Interviewer: What is the target, and where does the binder sit?

Designer: It is an (S)-ureidoglycine aminohydrolase cupin domain-containing protein from Actinomycetes. The binder, a nanobody, lies across several strands and their neighbouring loops. All complexes here are modelled, so the binding outcomes drawn from them are predictions, not measurements.

Interviewer: The target is: MSSIRKFDPKTIAVESKPRDDSDAQVWANRLYTSADEKQFHGVWQAAPGVHANLPGQETVVVLEGRATVTGQNGASIDVAAGDLVFVDAGEVATWTVHEQLRKVFVINTP

The starting nanobody, numbered sequentially rather than by an antibody scheme, is: QLQLVESGGGLVQPGGSLRLSCEASGFTSYILIMGWYRQAPGKQRELVAFIVNNGTTAYADSVKGRFTISRDNAKNTVYLQMNSLRPEDTAIYYCATYVFSSSEGPRVYKYWGKGTPVTVSS

A model of the two together, with the target as the first chain:
């Protein structure tokens, strides 16, 4: 069954996630999980630090903050509020957060 | 076998300089990112600077213009030149490396050094 839902991604509450001693604080709110559990959409926030993702296609809109996104071969881009970012399915992206960053994410796994 | 060996820390007066180094040994995959974090007493660990294997660098706002990160890829060594040191730079400085490997599926692995203390006081 379907519904239509609206959120303000800049202000919606996010839940802190456990971290080990080496990582900056992360928060998330997974707002959508597909029935086959291959798609995950939501809001993510992180304090300054380096965050390595697992592989998977990801589409991101950056809402606040600054980061450098580095692919597994070292190609890098700088991203900031307002940017639309695509990570291809075969890429392992590393996010180096310089100022607390908040993003909308859409993750698709094969 | 995998080791990160930091050196160059110590006691220095305000306005002084220190040069930290961190040599990574035992790594069979290439090191994608090397960097420095610091942790002051009672505070959370914070990113200071990082450098990607292609030369891209970035710095925390609190150290921009005073600190310079560099790396020697042939030696797997990262350096942090710290100039114009202030008492608020007092912390334990940790080297970190981020290594890409595909041996058990593609992912990035993080390794930490043991830390080298830096004290800035008169």
């Amino acid at each position: 069954m379907s519904s239509i839902r609206k959120f303000d991604p800049k202000t919606i509450a996010v839940e802190s996630k456990p971290r080990d001693d080496s990582d900056a604080q992360v928060w998330a709110n997974r707002l959508y999980t597909s029935a086959d559990e291959k798609q995950f959409h939501g809001v993510w926030q992180a304090a300054p630090g380096v965050h390595a993702n697992l592989p998977g296609q990801e589409t991101v809109v950056v809402l606040e903050g600054r980061a450098t996104v580095t692919g597994q071969n070292g190609a890098s881009i700088d991203v900031a509020a307002g940017d639309l970012v695509f990570v291809d399915a075969g890429e392992v992206a590393t996010w180096t957060v310089h100022e607390q960053l908040r993003k909308v994410f859409v993750i698709n796994t094969p | 076998q995998l080791q990160l060996v930091e050196s160059g820390g110590g006691l220095v007066q305000p306005g002084g300089s220190l040069r930290l180094s961190c040599e990574a040994s035992g790594f069979t995959s290439y090191i994608l990112i090397m960097g420095w974090y610091r942790q002051a007493p009672g505070k959370q660990r914070e990113l200071v600077a990082f450098i990607v294997n292609n030369g891209t660098t970035a710095y925390a706002d609190s150290v921009k213009g005073r600190f310079t990160i560099s790396r020697d890829n042939a030696k797997n060594t990262v350096y942090l030149q710290m100039n114009s040191l202030r008492p608020e730079d007092t912390a334990i400085y940790y080297c970190a490396t981020y290594v890409f490997s595909s041996s058990e599926g593609p992912r990035v692995y993080k390794y930490w050094g043991k830390g080298t203390p830096v004290t800035v006081s008169s």

Each variant mutates the template, the best nanobody so far. In CDR3, F100 rests against target Q72 and V92. What does F100G do?

Designer: It underperforms in silico. No reliable pose emerges, but glycine presumably gives up that packing and loosens the loop.

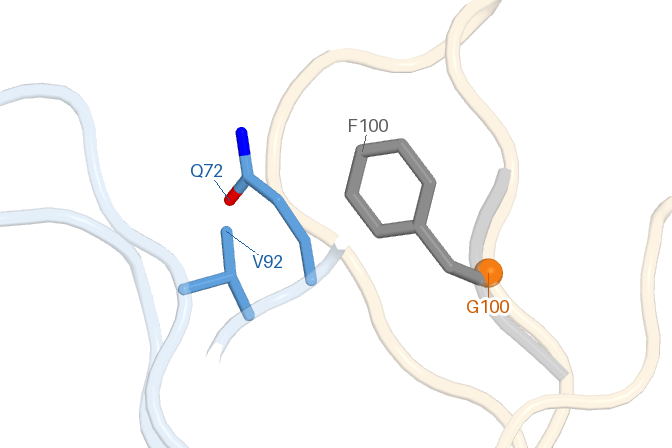
F100G near target Q72 and V92, with the old side chain gray, the new residue orange and target residues blue. The close-ups each come from a single predicted structure, whose polar contacts are dashed; some don't hold up in repeat predictions, and the text doesn't count them.

Interviewer: What about F100T, facing the same pair?

Designer: That is also expected to reduce affinity. The pose is again uncertain, though both results suggest this patch needs a large nonpolar side chain. F100 stays.

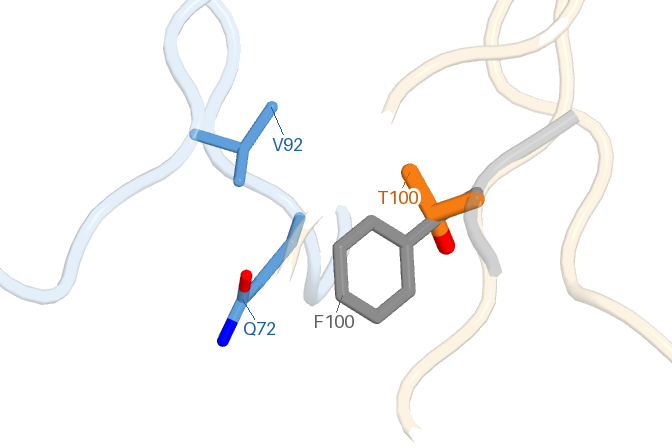
F100T near target Q72 and V92.

Interviewer: Y30 in CDR1 hydrogen-bonds to the backbone of target Q72. How does Y30N fare?

Designer: It outperforms the start in silico and becomes the template. Asparagine makes no lasting contact with the target, so the contacts don't explain the gain.

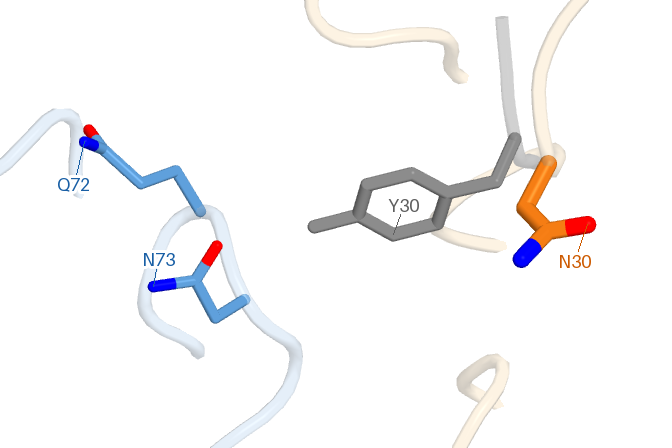
Y30N beside target Q72 and N73.

Interviewer: K110 in CDR3 forms a salt bridge with target D23. What happens with K110N?

Designer: The mutation is expected to reduce affinity sharply. There is no dependable pose to inspect, but a short, neutral amide probably cannot replace lysine's positive charge beside this acidic loop.

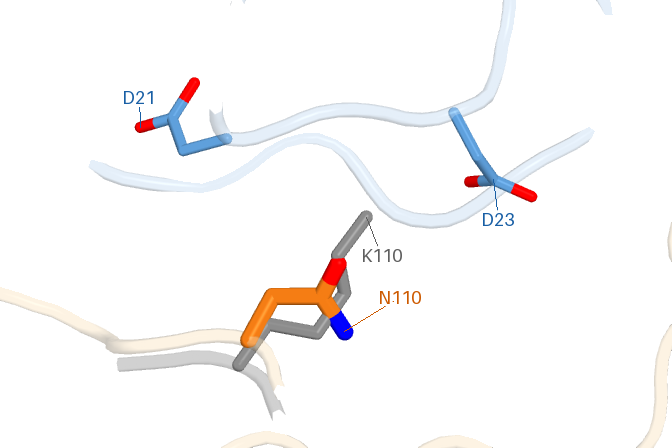
K110N near target D21 and D23.

Interviewer: T56 in CDR2 only grazes target S76. And T56Q?

Designer: It performs about the same in silico, so the template keeps threonine. Glutamine reaches target D78, packing and hydrogen-bonding there, but the cost of ordering a long, flexible side chain may cancel the benefit.

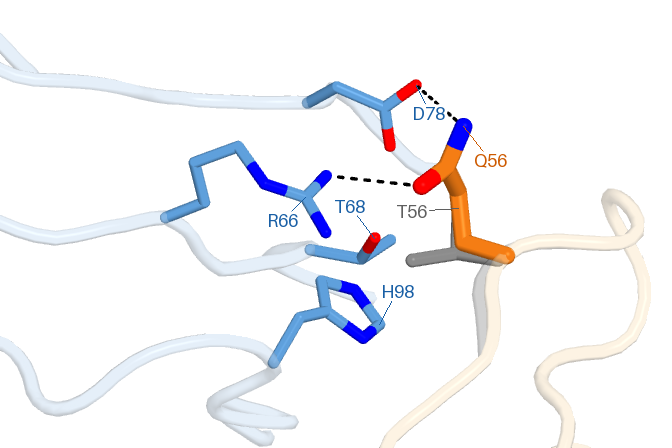
T56Q with target R66, T68, D78 and H98.

Interviewer: Nearby, binder A58 sits against target H98. What does A58T change?

Designer: This variant outperforms the template in silico by a wide margin and replaces it. Threonine keeps the packing and adds a hydrogen bond to target H98. Binder N53 and N54 also gain hydrogen bonds, to target S76 and D78 respectively, suggesting that CDR2 as a whole seats better.

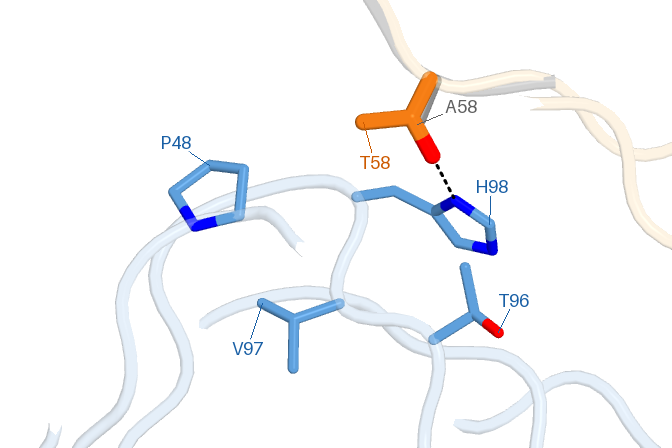
A58T among target P48, T96, V97 and H98.

Interviewer: F50 in CDR2 covers target G49 and V50. What about F50L?

Designer: Leucine is expected to enhance affinity and is carried forward. It covers the same residues, although binder N54 loses its bond to target D78. The contacts offer no clear explanation; perhaps a smaller aliphatic group fits the strand more easily.

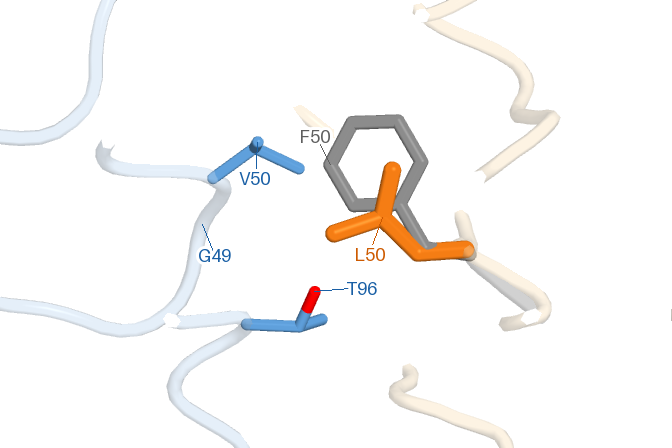
F50L against target G49, V50 and T96.

Interviewer: R107 in CDR3 just brushes target V92. How does R107W do?

Designer: It underperforms badly in silico. Tryptophan only skims target L54 and V92, so it may sacrifice a well-solvated charge without burying its ring in return.

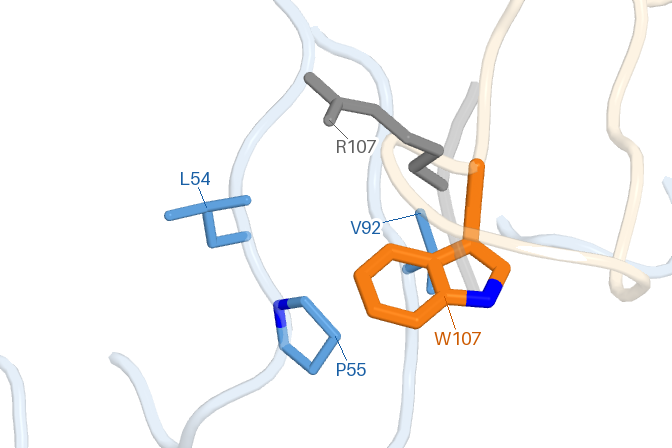
R107W near target L54, P55 and V92.

Interviewer: Binder L50 now lies on target G49 and V50. What does L50H give?

Designer: An expected reduction in affinity. Histidine touches both, while in the binder's framework Q44 gains a hydrogen bond to target R19 and R45 meets target D21. Those additions apparently don't compensate for placing a polar ring on a nonpolar patch.

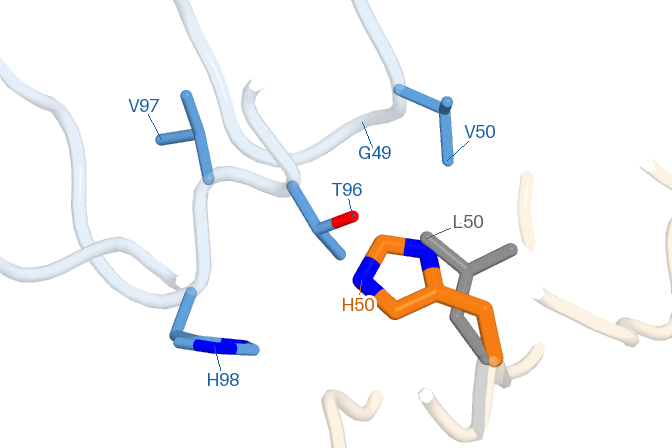
L50H with target G49, V50, T96, V97 and H98.

Interviewer: V108 in CDR3 leans on target A52. And V108M?

Designer: In silico, it underperforms. Methionine lies on target T94 instead, and binder I33 loses its contact there. The longer chain may crowd out I33, outweighing new hydrogen bonds from binder N54 and T56 to target D78.

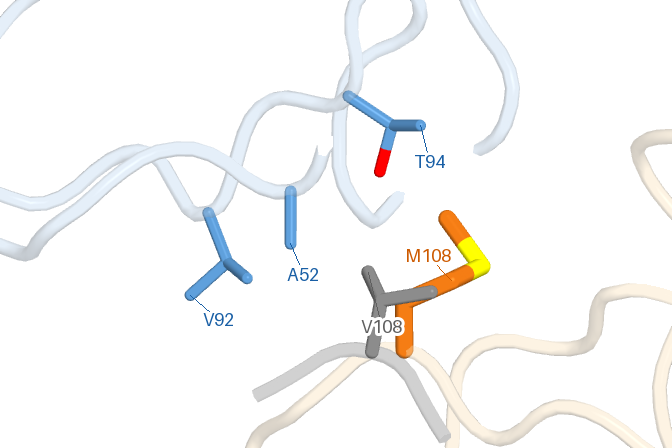
V108M near target A52, V92 and T94.

Interviewer: In the current template, T56 touches target H98. What happens with T56S?

Designer: Serine is expected to enhance affinity, and it joins the template. It hydrogen-bonds to target T68 and D78. Binder N54 regains its bond to that aspartate, and the backbone of binder T57 bonds to target H98. A small, unbranched hydroxyl side chain seems to fit this polar network better than threonine or glutamine.

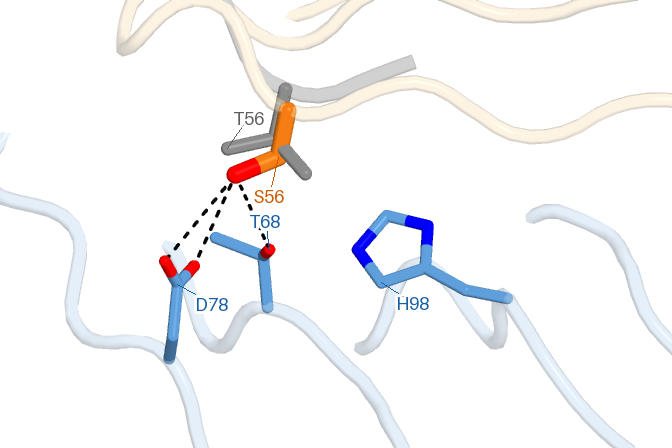
T56S with target T68, D78 and H98.

Interviewer: Binder T58 both packs and hydrogen-bonds with target H98. How about T58S?

Designer: The variant underperforms in silico. Serine still touches the histidine but loses the bond, despite having a hydroxyl. Threonine's methyl group probably helps aim that hydroxyl.

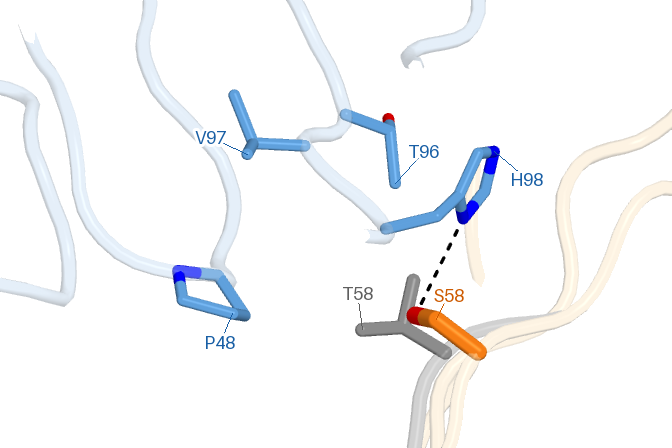
T58S among target P48, T96, V97 and H98.

Interviewer: T57 in CDR2 bonds to target H98 through its backbone. What does T57H do?

Designer: It is expected to reduce affinity greatly. That bond gives way to a glancing contact, and binder S56 loses its bond to target T68. The bulkier side chain may shift the loop, which would explain why even a backbone contact suffers.

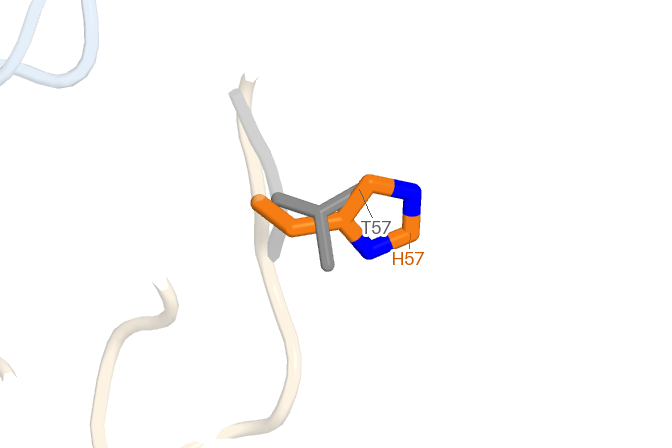
T57H, with no target residue close enough to be drawn.

Interviewer: And T58Q, replacing the threonine bonded to target H98?

Designer: It heavily underperforms in silico. Glutamine contacts the histidine without bonding. Binder N53 and N54 lose their bonds to target S76 and D78, and binder L50 loses a contact with target T96. Binder P106 picks up target P55, but the long side chain likely unseats CDR2.

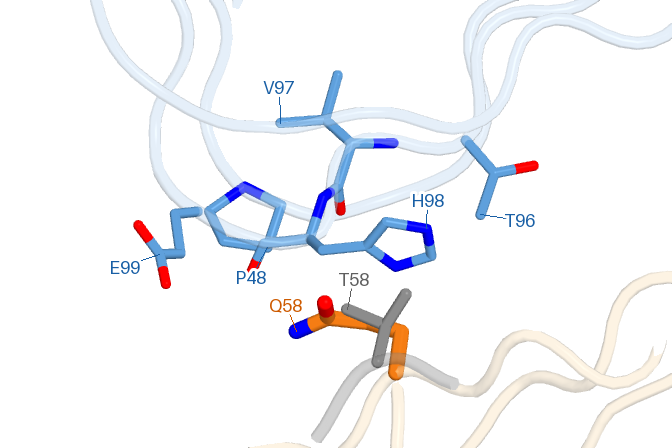
T58Q with target P48, T96, V97, H98 and E99.

Interviewer: The template's L50 spans target G49, V50 and T96. What does the reversion L50F do here?

Designer: Restoring phenylalanine is expected to reduce affinity. It keeps target G49 and V50 but misses T96, suggesting that leucine's shape suits this surface better than a flat ring.

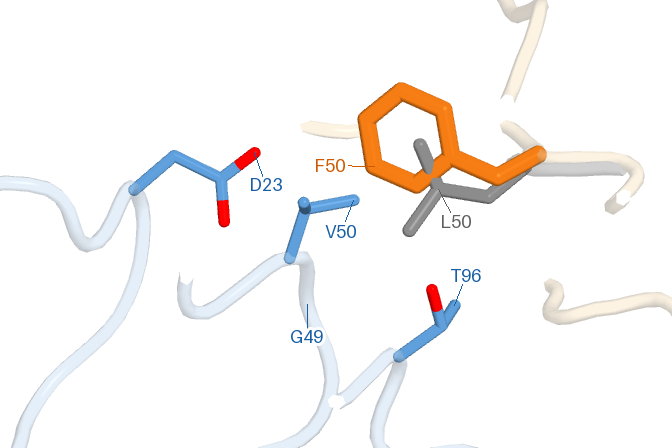
L50F near target D23, G49, V50 and T96.

Interviewer: How does T58A fare, given threonine's packing and bond with target H98?

Designer: It underperforms by a wide margin in silico. Alanine retains only the packing, which supports the idea that a well-placed hydroxyl matters here.

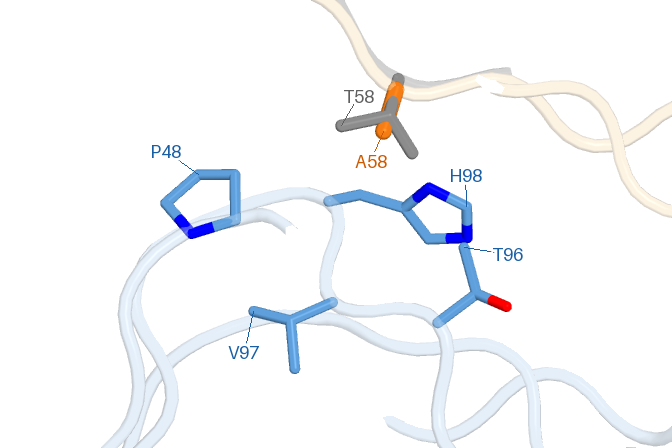
T58A among target P48, T96, V97 and H98.

Interviewer: Binder R107 now lies against target N53. What about R107L?

Designer: The mutation is expected to reduce affinity substantially. Leucine settles on target V92 instead. As with tryptophan, a hydrophobic residue seems a poor substitute for arginine's long, charged side chain.

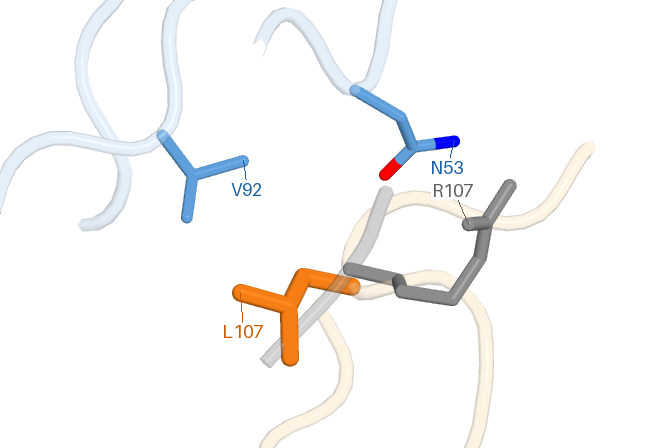
R107L near target N53 and V92.

Interviewer: Which design comes out best overall?

Designer: The one carrying Y30N, F50L, T56S and A58T. It far outperforms the start in silico, and its interface is predicted with confidence. Its sequence is: QLQLVESGGGLVQPGGSLRLSCEASGFTSNILIMGWYRQAPGKQRELVALIVNNGSTTYADSVKGRFTISRDNAKNTVYLQMNSLRPEDTAIYYCATYVFSSSEGPRVYKYWGKGTPVTVSS

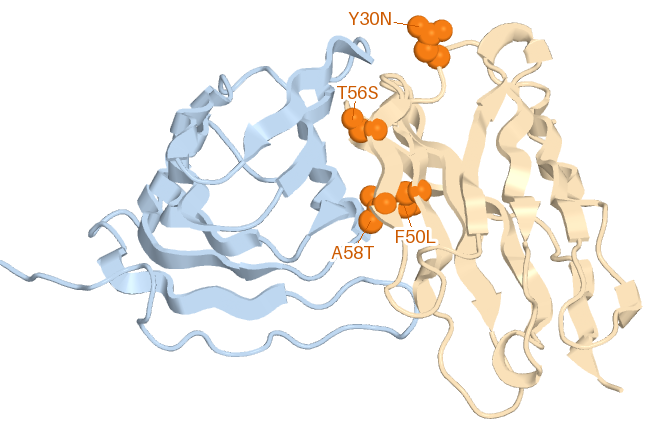
The final complex, with the target pale blue, the binder pale orange and side chains that differ from the start as orange spheres.

Interviewer: So what does this target want from a binder?

Designer: The predictions favor compact side chains in CDR2: leucine at 50 over target G49, V50 and T96, serine at 56 bridging target T68 and D78, and especially threonine at 58 bonding to target H98. Binder N53, N54 and the T57 backbone extend that network. In CDR3 they favor phenylalanine at 100 against target Q72 and V92, valine at 108 on target A52, arginine at 107, and lysine at 110, probably for its charge near the target's acidic loop. Position 30 needs no direct contact.

They disfavor rings at 50 and 57, alanine, serine or glutamine at 58, small residues at 100, hydrophobic ones at 107, methionine at 108 and asparagine at 110. Extra contacts alone don't ensure a predicted gain.